The target is a carboxymuconolactone decarboxylase-like domain-containing protein from Pseudomonadota: MDTRDLHDKGLKLRREIFGREAVEQRMNAFGAFGEPLQNMINTYAYGDVWSRSTLPLKTKSLAAIAMTAAIGRAAELRVHVNGALTNGCTAEEIREVLLLVALYCGIPAANEGHRIAHDVLRERGAA

The starting binder is a 122-residue nanobody: QVQLQESGGGLVQPGGSLRLSCAASGFDFDLYIMSWVRQAPGEGREWVSYIRSSKGKKYYARSVKGRFTIARDNVKNTLYLLMDSLKSDDTAVYYCARSIRGQNGRPKYSHWGQGTQVTVSS

Folding the sequences together gives this model.
Amino acid sequence: MDTRDLHDKGLKLRREIFGREAVEQRMNAFGAFGEPLQNMINTYAYGDVWSRSTLPLKTKSLAAIAMTAAIGRAAELRVHVNGALTNGCTAEEIREVLLLVALYCGIPAANEGHRIAHDVLRERGAA
Amino acid sequence: QVQLQESGGGLVQPGGSLRLSCAASGFDFDLYIMSWVRQAPGEGREWVSYIRSSKGKKYYARSVKGRFTIARDNVKNTLYLLMDSLKSDDTAVYYCARSIRGQNGRPKYSHWGQGTQVTVSS
């Protein structure tokens, strides 16, 4: 599979998880300046790592939530809470991961994680 | 522990009315889309109605629109389905389901009640 095929495979998966409109907005956020990064994301994050089958998408989403909460990447945490819900995680499973974050990474990170997850849940219940 | 308990089913004559209730516990009821889904004997599950978490926008399957009314009470954590002008085709087990918006815009179901039987017969 060449790089173009990997890119197209990755973009298809990314759209399935996050929706076409949201993905288009993120891909175009920085115009031509951002295009090489978006190509790397589509090709390698989604075309390779997220497309591997050893861990289910659900499991990868929970891991991504833990990591982004732990390192304080609020924008990416919000992305991955949305993706987790699409990938079949329940609100309760996400909460359990944020409790692990509290235990191993600190309550402030978990507090921010709870707020972001709650906001995403509210948005998806209202929308 | 998420729990959904339906009640209010029963036997009713054609043209009659029933009110279904679903008591919810173990989660923040007002955050979620709540749905009614029914299953007739020998059939797959059929979406009936859903109601958004706040502001209460309501959606109905074509087969029940104008006859059924969904409502929610976020203080009592209870979902309702008011069923009027019942027909024999409405005979089914009715399930309460907790949902969120899916990427296709339709509810994605996470938790289900045990169901309540509605039988419309003369």

The site spans the target's C-terminal helix and tail, from His118 to Ala127, and patches around Ile17 and Leu85. The binder's CDR1 and CDR2 loops meet the C-terminal stretch, while CDR3 reaches all three areas. Numbering is sequential along each chain, not an antibody scheme.

Every structure and binding verdict here comes from prediction, not measurement. Each round modifies the best design so far, and substitutions carry forward only where stated.

## Round 1: L31V and I33P

What do L31V and I33P do in CDR1?

Result: Predicted binding is sharply reduced. Binder Leu31 originally rests against target His118 and Arg122, and Ile33 against target Gly125. The variant has no reliable pose, perhaps because valine shortens the reach or proline strains the backbone.

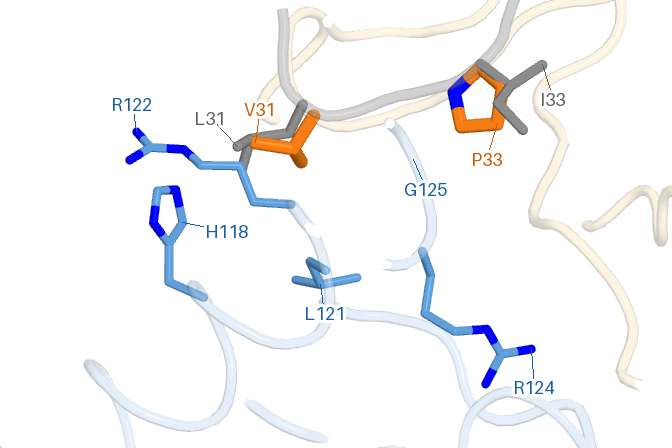
L31V and I33P near target His118, Arg122 and Gly125, with old side chains gray, new ones orange and target residues blue. These views use one predicted model apiece and draw its polar contacts as dashes; the description keeps to bonds found in a majority of the models.

## Round 2: R52I and R98L

Can two arginines turn hydrophobic, with R52I and R98L?

Result: The variant scores far below the start and cannot be placed confidently. Binder Arg52 hydrogen-bonds to the target's Ala127 backbone, and Arg98 forms a salt bridge with target Glu92. Neither replacement side chain can make such bonds.

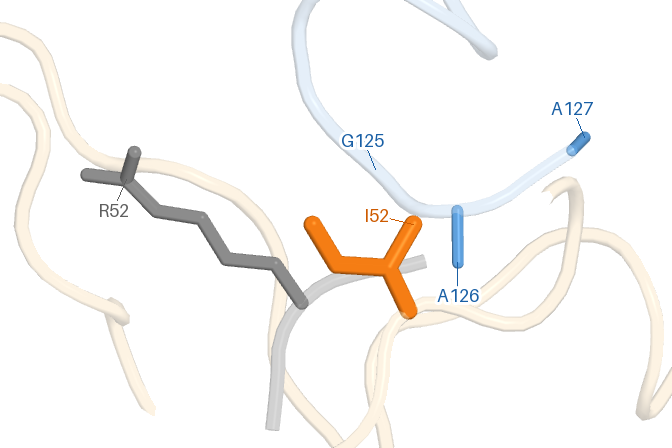
R52I beside target Gly125, Ala126 and Ala127.

## Round 3: I33L and R101G

How about I33L with R101G?

Result: This pair comes out far behind in the prediction, with no dependable pose. Binder Arg101 makes backbone hydrogen bonds with target Arg124 and lies against it and Ala127. Glycine may loosen that segment, or leucine may fit target Gly125 poorly.

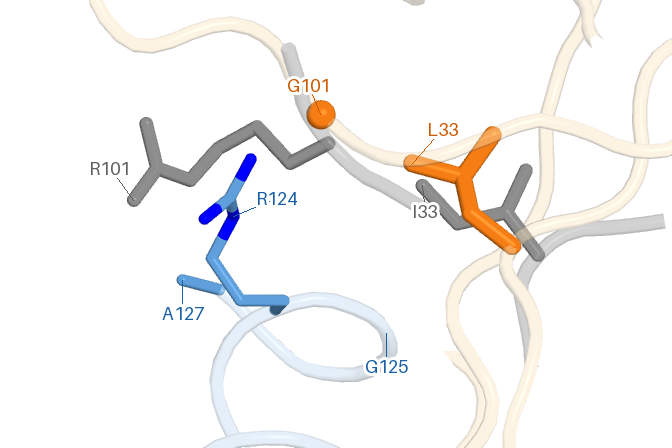
R101G and I33L with target Arg124, Gly125 and Ala127.

## Round 4: R101W and S110H

Do the rings of R101W and S110H suit CDR3?

Result: Predicted binding falls steeply, and the docking is uncertain. Tryptophan replaces a flexible side chain lying against target Arg124, while histidine replaces a serine grazing target Thr90. Either ring could be hard to accommodate.

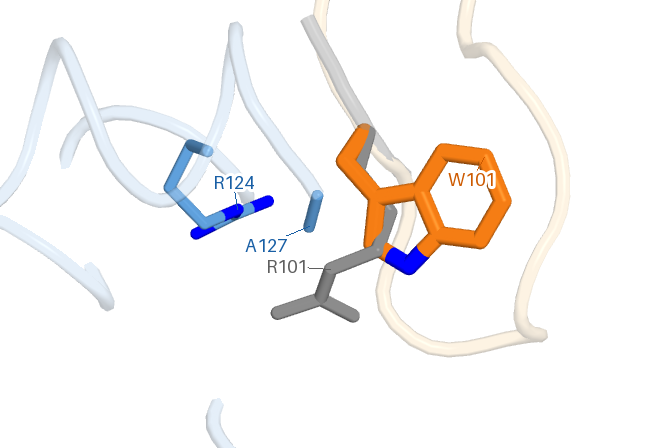
R101W near target Arg124 and Ala127.

## Round 5: R101G and K108R

What if R101G comes with K108R?

Result: The design scores far below the start, without a settled pose. K108R preserves the charge beside target Leu85 and Thr86. Two poor results now share R101G, which casts suspicion on it without isolating it.

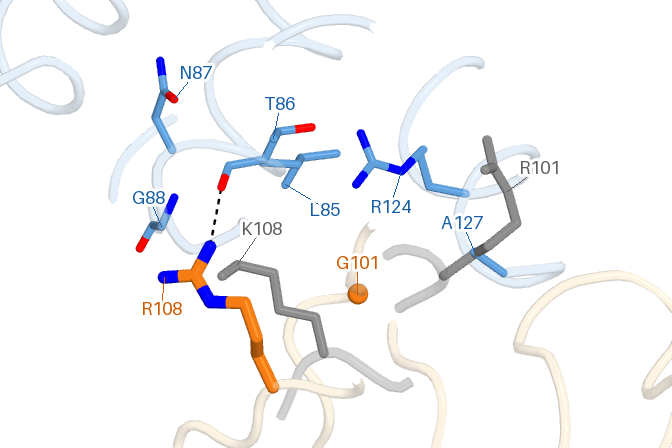
K108R and R101G with target Leu85, Thr86, Arg124 and Ala127.

## Round 6: Y32L and S110I

What happens at the interface's fringe with Y32L and S110I?

Result: Predicted binding is greatly reduced, and no credible pose emerges. Binder Tyr32 only brushes target Ala91 and Leu121, as Ser110 does target Thr90. Such light contacts do not explain the loss.

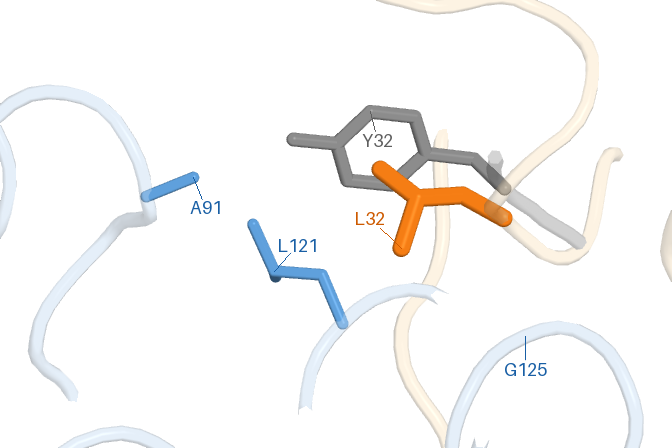
Y32L laid onto the earlier design's pose, near target Ala91, Leu121 and Gly125.

## Round 7: S54D and Q103I

How do S54D and Q103I fare?

Result: They come out ahead in the prediction, and both carry forward. Binder Ile103 gives up glutamine's hydrogen bonds to target Ile17 and Thr86 but still nestles against both and Phe18, a largely nonpolar patch that plausibly suits it. Binder Asp54 presses against target Ala126, which serine only skims. Either change could supply the gain.

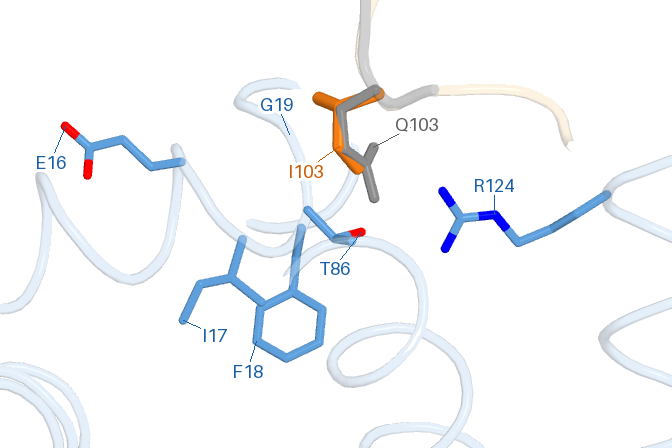
Q103I among target Ile17, Phe18 and Thr86.

## Round 8: I100D and R101Q

Can CDR3 take I100D and R101Q?

Result: The variant scores far below the best design so far and lacks a trustworthy pose. Binder Ile100 sits against target Leu85 and Arg124, where burying aspartate's charge would probably be costly. Losing the binder's Arg101 may also contribute.

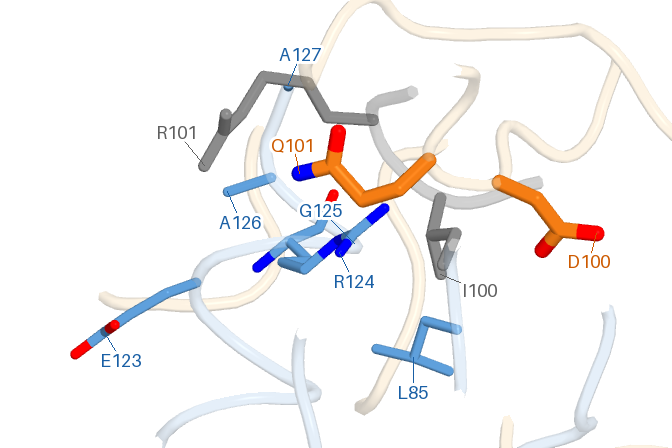
R101Q and I100D near target Leu85 and Arg124.

## Round 9: I33V and R52T

What comes of smaller side chains, through I33V and R52T?

Result: Predicted binding is improved, and both substitutions stay. Binder Val33 maintains contact with target Gly125. Thr52 loses arginine's hydrogen bond to the tail backbone but lies against target Ala126 and Ala127. Binder Lys57 now also reaches that last alanine, while Val2 leaves target Glu92. Less bulk may let the tail settle closer.

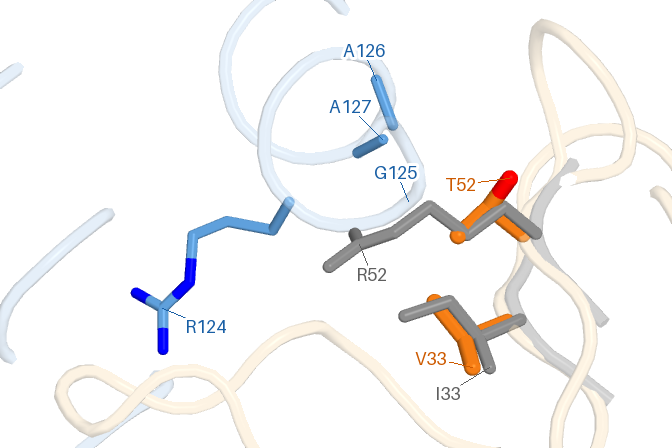
R52T and I33V along target Gly125, Ala126 and Ala127.

## Round 10: R106K and K108Y

Where do R106K and K108Y leave the design?

Result: It comes out behind in the prediction. Binder Lys108 touches target Leu85 and hydrogen-bonds to the Thr86 backbone, whereas tyrosine engages target Gly88 instead. That shift may be the cost, since binder position 106 has no lasting contact either way. Binder Ile103 also loses target Ile17.

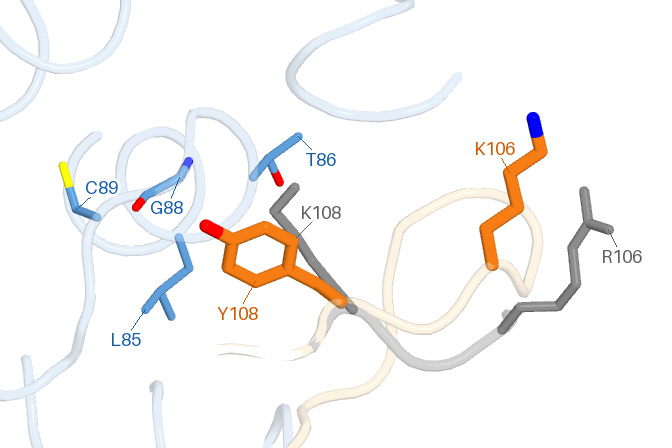
K108Y and R106K with target Leu85, Thr86 and Gly88.

## Round 11: S99A and P107L

Do S99A and P107L matter to CDR3?

Result: Predicted binding is reduced. Neither position steadily touches the target before or after, so the effect is presumably indirect, perhaps through losing proline's rigidity. Binder Ile103 slips off target Ile17, while Val2 regains target Glu92.

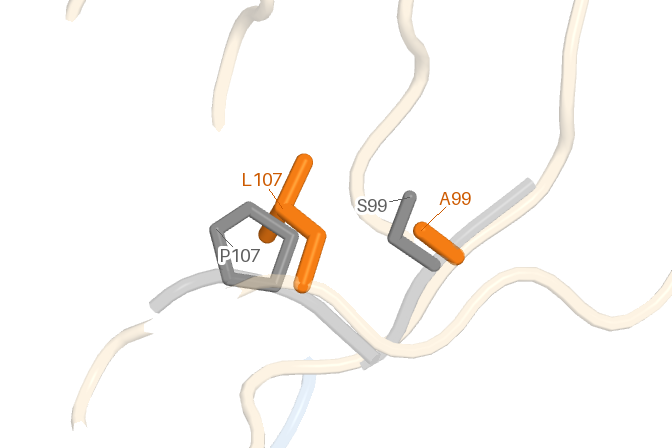
S99A and P107L, with no target residue close enough to draw.

## Round 12: S99A and R106K

What about combining S99A with R106K?

Result: Predicted binding is essentially unchanged, and the pair is not kept. Neither position makes a lasting contact. Binder Ile103 again loses target Ile17, so that loss alone seems harmless. This points toward K108Y and P107L as the likelier liabilities in the previous two rounds.

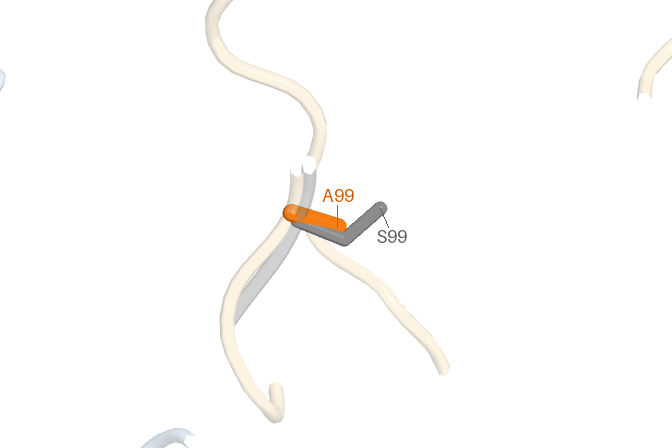
S99A, with no target residue near enough to show.

## Round 13: I100V and I103S

Can two isoleucines shrink, with I100V and I103S?

Result: The variant scores below the best design so far. Binder Val100 only grazes target Leu85 and Arg124. Ser103 exchanges broad packing over target Glu16 to Gly19 and Thr86 for a hydrogen bond to the Glu16 backbone. Both spots appear underfilled.

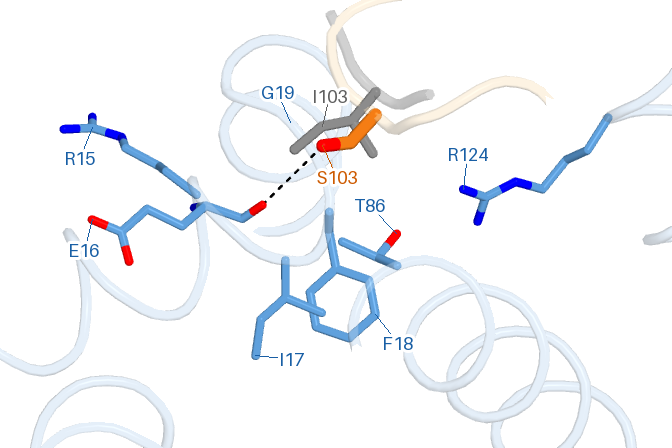
I103S near target Glu16, Ile17, Phe18 and Thr86.

## Round 14: Y32I and I103M

How does the binder respond to Y32I and I103M?

Result: It falls far behind in the prediction, with its placement unresolved. Flexible methionine may cover the target's Phe18 patch less well than isoleucine. However, both variants replacing binder Tyr32 fare badly, so that ring might support the loops.

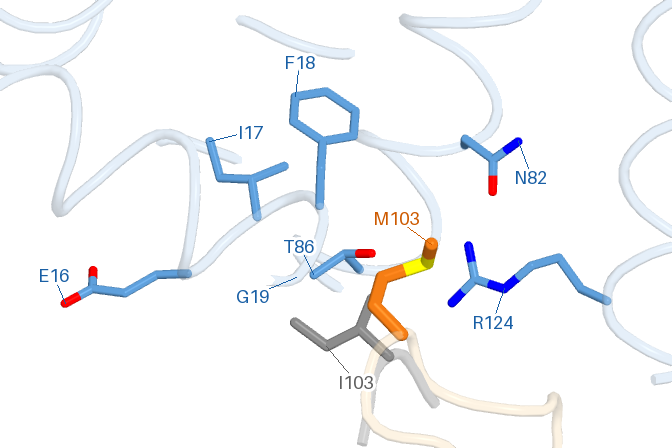
I103M beside target Ile17, Phe18 and Thr86.

## Round 15: D54K and I100E

What do the new charges of D54K and I100E bring?

Result: Predicted binding drops heavily, leaving no convincing pose. Lysine reverses the charge of binder Asp54, which touches target Ala126 and hydrogen-bonds to the Ala127 backbone. Glutamate, like aspartate earlier, probably suits target Leu85 poorly.

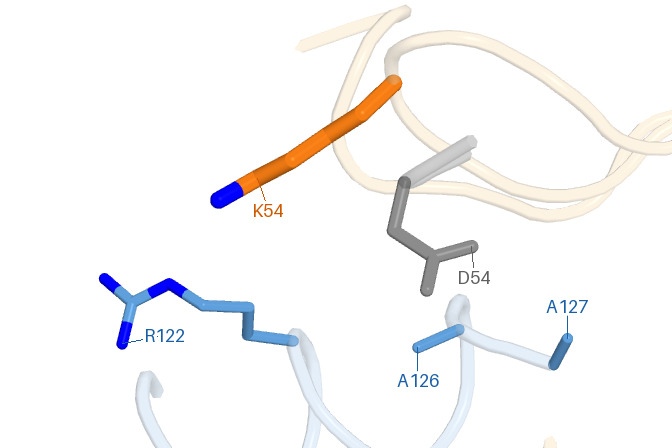
D54K laid onto the earlier design's pose, near target Arg122, Ala126 and Ala127.

## Round 16: K58T and I100L

Do K58T and I100L make a difference?

Result: The pair scores above the best design so far and is kept. Binder Leu100 meets target Leu85 and Arg124 as isoleucine does, and position 58 has no steady contact. A close approach of like charges, binder Arg101 and target Arg124, disappears, but it also does in some poorer variants. Binder Lys108 loses its hydrogen bond to target Thr86. The contacts leave the gain unexplained.

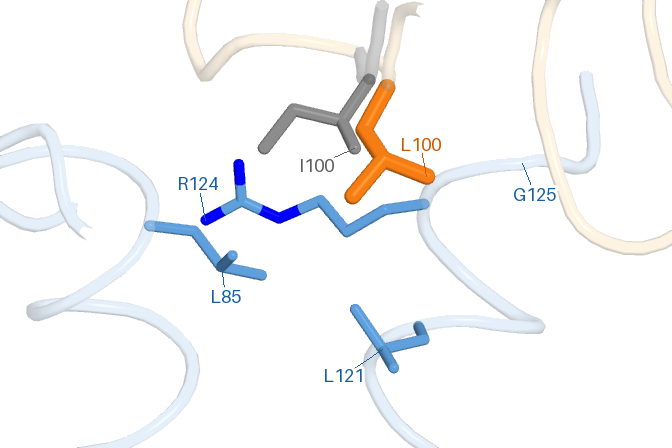
I100L with target Leu85, Leu121 and Arg124.

## Round 17: R101V and S110N

What follows from R101V and S110N?

Result: Predicted binding is much reduced. Binder Val101 retains the backbone hydrogen bonds with target Arg124 but lacks arginine's bond to the Glu123 backbone, and Asn110 makes no steady contact. Binder Leu31, Lys57 and Ile103 lose target Leu121, Ala127 and Thr86 respectively, suggesting a wider shift.

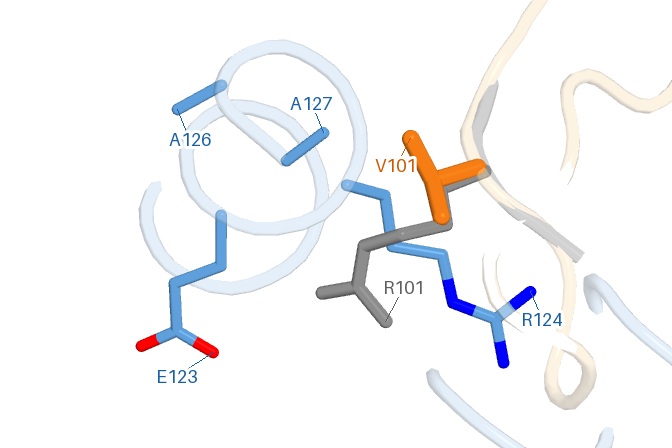
R101V beside target Glu123, Arg124 and Ala127.

## What this target wants

The best design overall comes from round 16 and carries I33V, R52T, S54D, K58T, I100L and Q103I. It scores far above the start, with a confidently predicted interface.

Its sequence is: QVQLQESGGGLVQPGGSLRLSCAASGFDFDLYVMSWVRQAPGEGREWVSYITSDKGKTYYARSVKGRFTIARDNVKNTLYLLMDSLKSDDTAVYYCARSLRGINGRPKYSHWGQGTQVTVSS

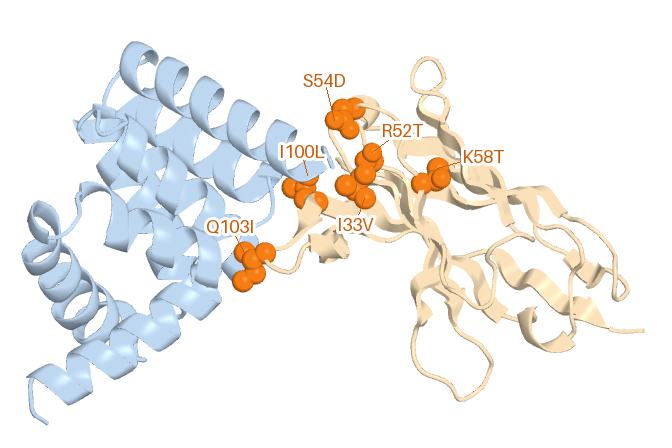
The final complex, with the target pale blue, the binder pale orange and side chains that differ from the start as orange spheres.

Because substitutions come in pairs, individual preferences are inferences. Along the target's tail, the predictions favor compact binder residues: Val33, Thr52 and Asp54, with Ser53 hydrogen-bonding to target Gly125. Binder Leu31 covers the adjoining helix.

In CDR3, they favor branched hydrophobic side chains of sufficient size, with Leu100 against target Leu85 and Arg124, and Ile103 against target Ile17 and Phe18. Around these, they favor long basic residues: Arg98 pairing with target Glu92, Arg101 bonding to the backbone of target Glu123 and Arg124, and Lys108 resting on target Thr86.

The predictions disfavor designs that put an acid at binder position 100, shrink positions 100 and 103 together, or replace Arg101. Changes to binder Tyr32, Pro107 and Ser110 also appear only in poorer designs, so little contact does not guarantee that a position is free to vary.